Scientist: What kind of surface does the binder cover on our target, a cytochrome b5 heme-binding domain-containing protein from Dinophyceae? Here are both chains.

Target: MSLSAEEVAKHASKTDCWVVVGEDVLDVTEFMEDHPGGSKAIMMFAGRDATEEFDMLHERKVIKKYGLDEGTVVLKGTFKK

Starting minibinder, 67 residues: MTHKEVKEILQDAYDYALERLGEPTEELDVIKDVIDDIDRKKEMGPFDFGYSAALGVARELIKKVDQ

Computed backbone of the complex, before any changes:
């Protein structure tokens, strides 16, 4: 499912937070609940592209291994530039 | 990169920017919250997206204060 920047931008609240990393649109709402000590920082990128910020510390493979497989991050679709 | 290294980067950016701004800002509050969380946890997980987001906030803040 291809998702536009306009659609992603609608999900910019603490209870409905999506971010873009690479080509993936990710729902990180539950992740923030499980990791409260960084949730304000994530919220500064809510509804926006956080690819550069993600890549500063993490390889992309951690999304699947520690987010998607554990269910705290949900893949919503592919980002349409 | 270890949680101590992340904390050092964030603390250095916080001190540098606060001195130049002269007052706290939203970005500084965000950075400080992560520094405090690192101090509480003792242990960094393999996926700390909030910490990488804070590094990004710090990077952009330094750009602003250096203008």

Colleague: A largely hydrophobic patch formed by short helices, with some strand and loop residues and a few charged side chains. The binder meets it mainly with its second and third helices and the loop between them. Nothing here is measured: structures and binding effects alike are computed. Each step is compared with the reference, the best design so far.

Scientist: The first mutation is Phe47Lys. This binder loop residue touches the target's Phe31, Phe54, His58, Val62, Tyr66 and Gly67. What happens?

Colleague: Predicted binding is far weaker, and no reliable bound arrangement emerges. Lysine probably cannot replace a ring in such greasy surroundings, where burying a charge is costly.

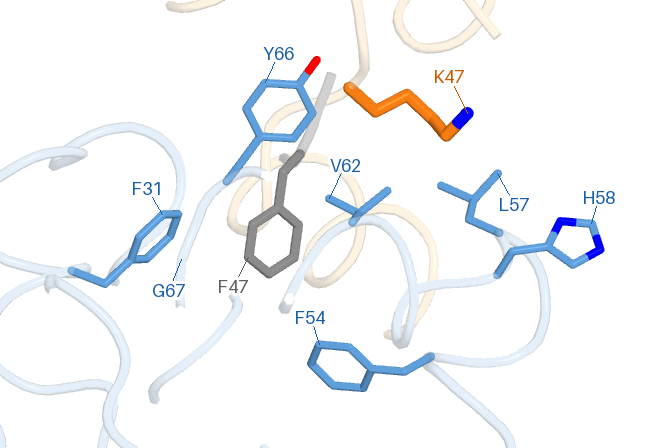
Phe47Lys near target Phe31, Phe54 and Tyr66, with the old side chain gray, the new one orange and target residues blue. Each close-up shows one of several predicted models, with close polar atoms joined by dashes; only those that persist from model to model count as bonds in the text.

Scientist: What about Phe49Ala? That ring, on the third helix, lies against target Val19, Phe31, Ile42, Ala50 and Phe54.

Colleague: It scores far below the reference, with no trustworthy placement of the binder. A methyl group would leave most of that hydrophobic space empty.

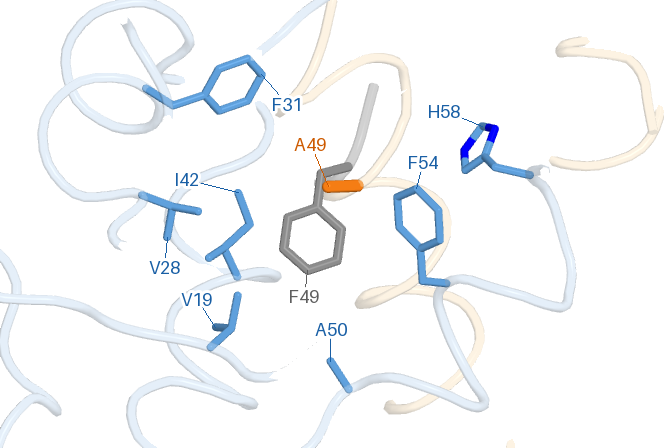
Phe49Ala with target Val19, Phe31, Ile42 and Phe54.

Scientist: Binder Arg59 touches only target Met56. How does Arg59Trp do?

Colleague: The predicted effect is strongly negative, and the docking becomes uncertain. One contact hardly explains that; a rigid aromatic may fit poorly where a flexible, charged chain sat.

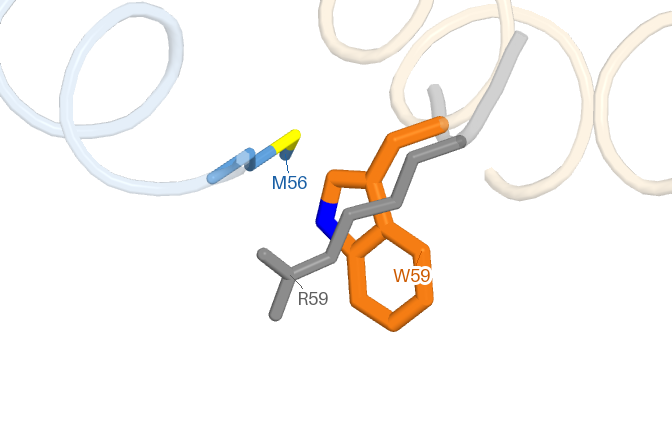
Arg59Trp beside target Met56.

Scientist: And Ala53Met, where the third helix meets target Ala41, Ile42 and Phe45?

Colleague: Predicted binding is stronger, so this becomes the reference. Methionine keeps those partners and reaches target Ala50, Glu53 and Phe54. Binder Ser52 gains a hydrogen bond to the Phe54 backbone, while binder Phe49 loses Ala50. The long, pliable side chain seems to fill space that alanine leaves open.

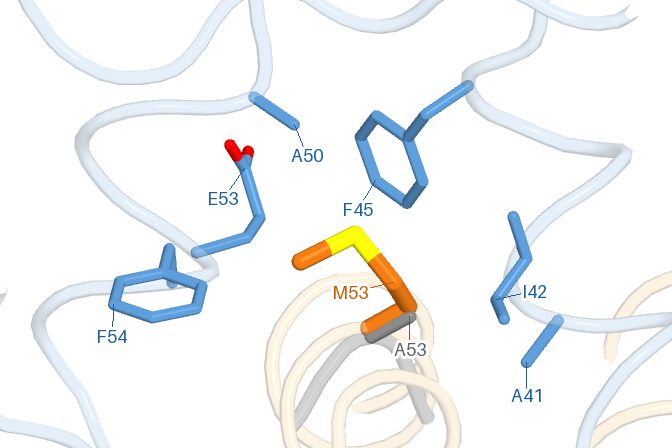
Ala53Met among target Ala41, Ile42, Phe45, Ala50, Glu53 and Phe54.

Scientist: In that design, Glu26 on the second helix touches target Met44. What does Glu26Asp do?

Colleague: Predicted affinity is about the same, so the reference stays. The shorter aspartate has no lasting target contact, while binder Val6 picks up target Leu57. The Glu26 contact appears to matter little.

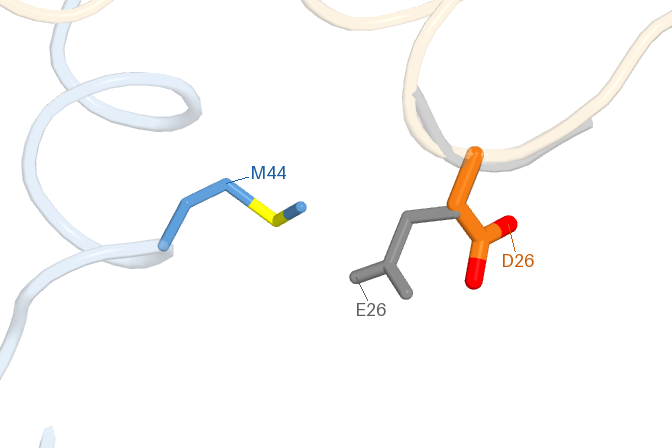
Glu26Asp near target Met44.

Scientist: Take Phe47Val. The ring now contacts target Phe31, Phe54, Val62, Tyr66 and Gly67.

Colleague: That is expected to reduce affinity sharply, and the complex cannot be modelled with confidence. Together with the lysine result, it suggests that the site needs size or aromatic shape as well as hydrophobicity.

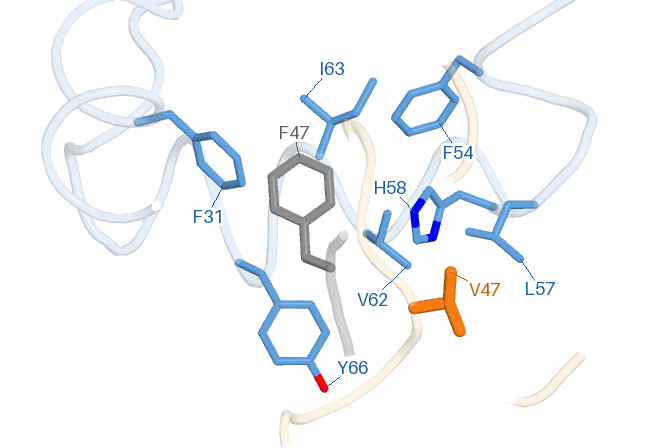
Phe47Val laid onto the earlier design's pose, with target Phe31, Phe54, Val62 and Tyr66.

Scientist: How about Arg59Phe, at the arginine against target Met56?

Colleague: Predicted affinity is lower, though less drastically than with tryptophan. Phenylalanine still touches Met56; binder Phe49 gains target Val21, and binder Glu26 loses target Met44. Both aromatics fall short, so arginine's charge or flexibility may matter.

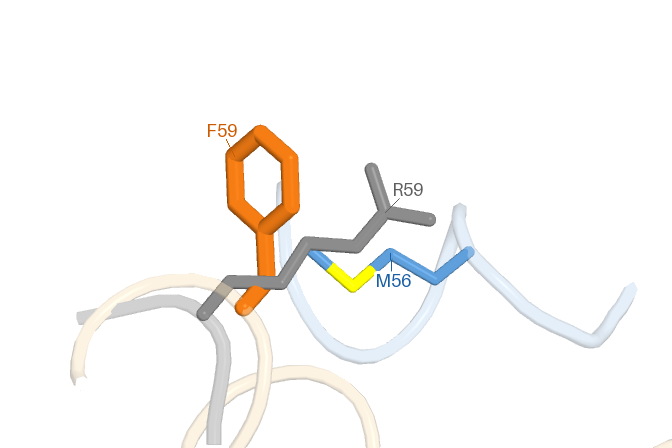
Arg59Phe beside target Met56.

Scientist: Nearby on the third helix, Leu55 rests against target Met56 and Leu57. What comes of Leu55Phe?

Colleague: It scores below the reference. The ring has the same two partners, and binder Glu26 again loses target Met44. The extra bulk finds nothing new and may seat the helix less well.

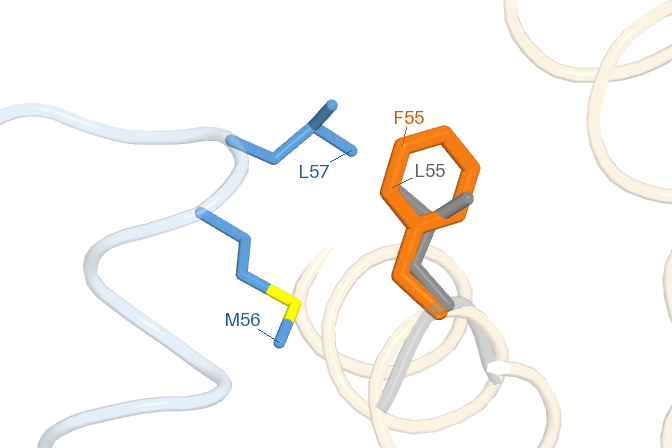
Leu55Phe with target Met56 and Leu57.

Scientist: Asp33, on the second helix, forms a salt bridge with target Lys40. And Asp33Glu?

Colleague: The predicted effect is neutral, and we keep aspartate. Glutamate touches target Gly37 and Lys40, replacing the salt bridge with a hydrogen bond to the Lys40 backbone. That looks like an even trade.

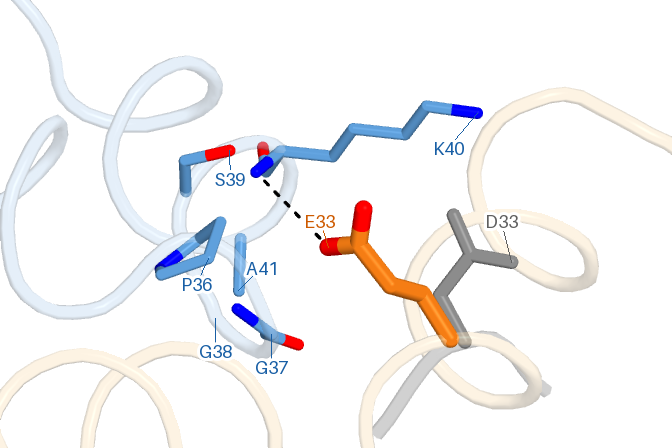
Asp33Glu near target Gly37 and Lys40.

Scientist: Ile38, on the same helix, has no persistent contact with the target. What does Ile38Met give?

Colleague: It is expected to enhance affinity, and it joins Ala53Met in the reference. Methionine makes no persistent contact either, so the interface offers no explanation. A change in the binder's internal packing is one possibility.

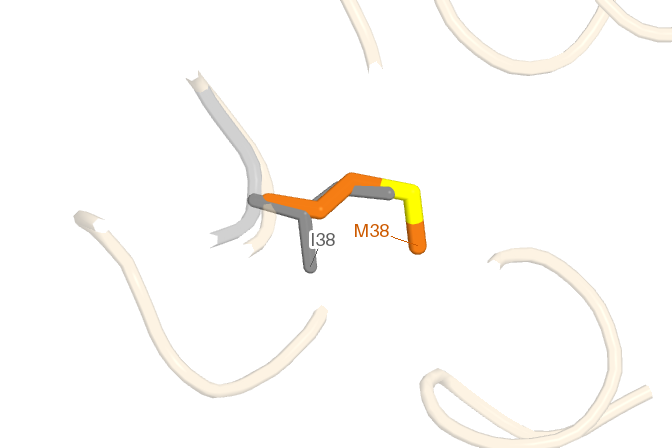
Ile38Met, with no target residue close enough to draw.

Scientist: Its neighbor Asp39 also stays clear of the target. What about Asp39Ser?

Colleague: It scores level with the reference and is not kept. Serine stays clear too, though binder Phe47 gains target Ile63. The charge here seems dispensable.

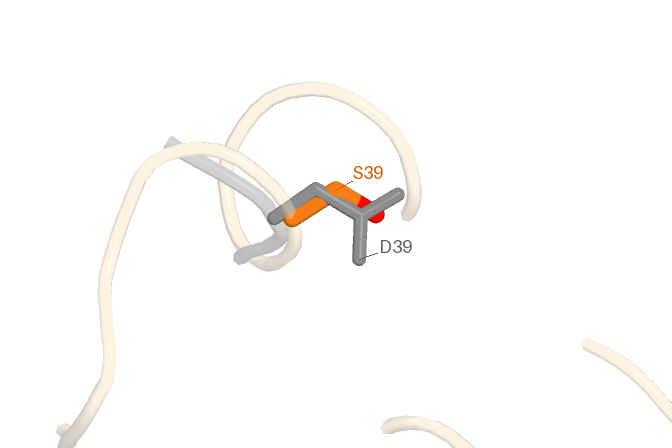
Asp39Ser, with no target residue within drawing range.

Scientist: In the binder's loop, Pro46 leans on target Tyr66. How does Pro46Ile fare?

Colleague: Predicted binding is weaker. Yet isoleucine keeps Tyr66 and adds a backbone hydrogen bond to target His58, and binder Phe47 reaches target Val73. Those gains don't explain the drop; perhaps proline's rigidity holds the loop in shape.

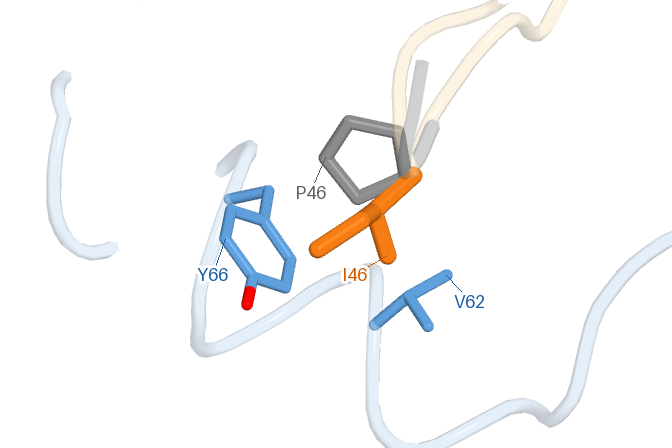
Pro46Ile beside target Val62 and Tyr66.

Scientist: Binder Ser52 hydrogen-bonds to the backbone of target Glu53 and Phe54 and touches Leu57. What happens with Ser52Tyr?

Colleague: Predicted affinity is much lower, with no dependable binding mode. Serine sits right against the target's main chain, where tyrosine probably has no room and could not make the same bonds.

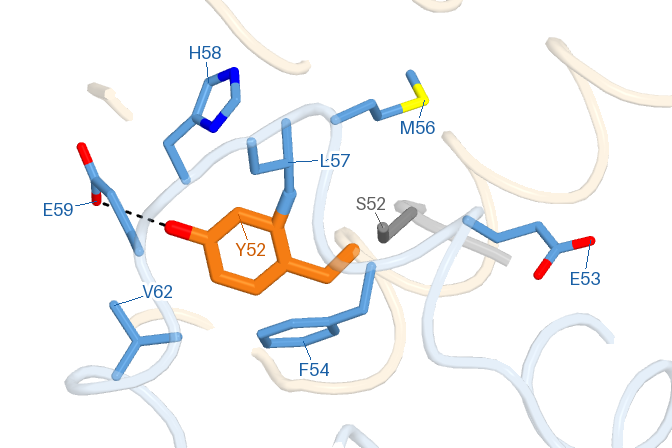
Ser52Tyr with target Glu53, Phe54, Met56 and Leu57.

Scientist: And Asp37Ser, where the second helix meets target Gly37?

Colleague: The predicted effect is negative, so aspartate stays. Serine still touches Gly37, but binder Glu60 now lies close to target Glu53. Repulsion between those acids may contribute, though the link is uncertain.

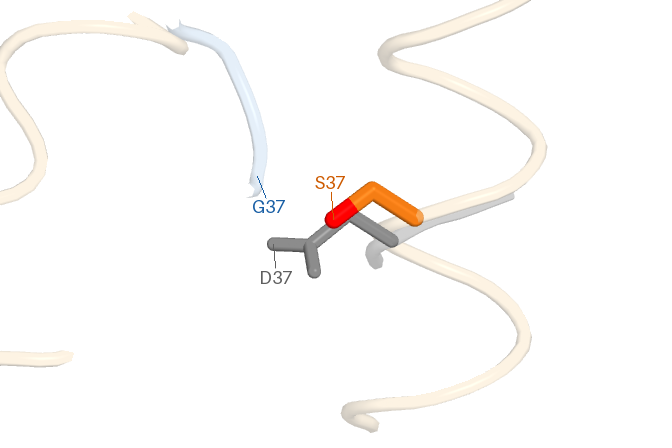
Asp37Ser next to target Gly37.

Scientist: Val57, on the third helix, contacts target Met44 and Phe45. What about Val57Tyr?

Colleague: Predicted binding is essentially unchanged, and valine remains. Tyrosine keeps both partners. Binder Glu60 gains a salt bridge with target Arg48 but also nears target Glu53, and binder Glu26 loses target Met44. There seems to be room for a ring, with gains and losses perhaps cancelling.

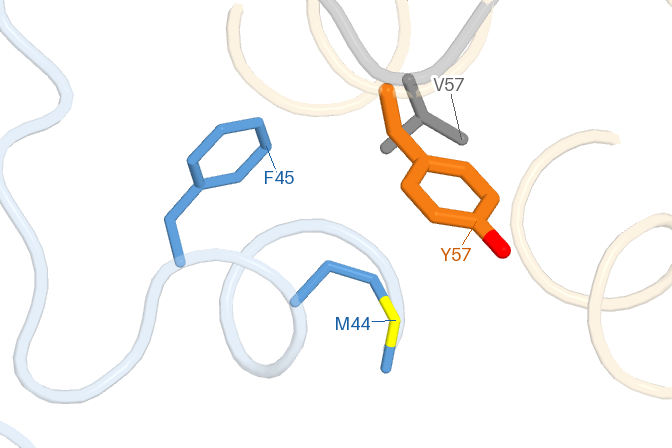
Val57Tyr against target Met44 and Phe45.

Scientist: Binder Asp48, in the loop, makes a backbone hydrogen bond to target His58. What does Asp48Ser do?

Colleague: It scores above the reference and is carried forward. The hydrogen bond survives, and binder Phe47 now reaches target Val73. A small, uncharged residue may be easier to accommodate beside the hydrophobic patch. Pro46Ile also gains the Val73 contact, so that alone is unlikely to be the reason.

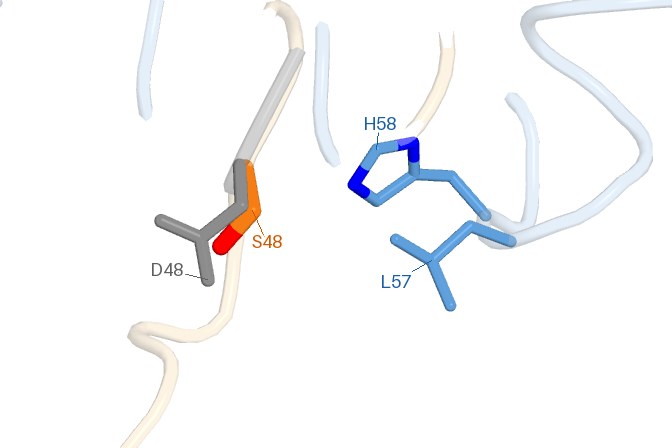
Asp48Ser with target Leu57 and His58.

Scientist: Which design comes out best overall?

Colleague: The one carrying Ala53Met + Ile38Met + Asp48Ser. Its predicted binding is far stronger than the starting design's, and its interface is modelled with confidence.

Final sequence: MTHKEVKEILQDAYDYALERLGEPTEELDVIKDVIDDMDRKKEMGPFSFGYSMALGVARELIKKVDQ

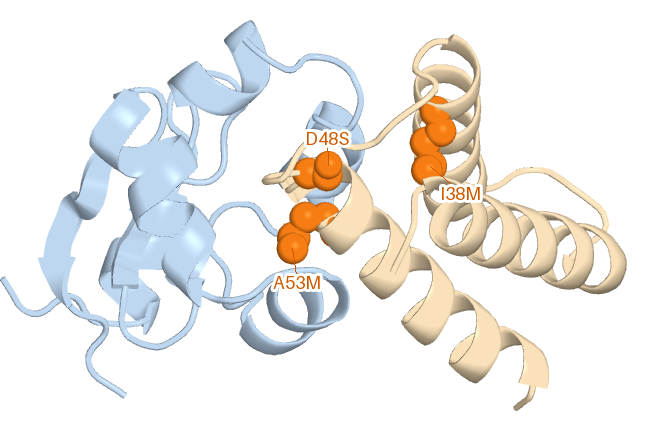
The final complex, target pale blue and binder pale orange, with side chains that differ from the start as orange spheres.

Scientist: So what does this target want from a binder?

Colleague: The predictions favor a hydrophobic center: phenylalanines at binder positions 47 and 49, both against target Phe31 and Phe54, and a long, flexible methionine at 53 reaching across target Ile42, Phe45 and Ala50. Around it, they favor a small hydrogen-bonding serine at 52, proline at 46 and serine over aspartate at 48. They also prefer leucine at 55, arginine at 59, aspartate at 37 and, for unclear reasons, methionine at 38. Binder positions 26, 33, 39 and 57 tolerate the one alternative tried at each. The changes to avoid, by these predictions, are shrinking either phenylalanine, putting lysine at 47, and placing aromatic rings at 52, 55 or 59.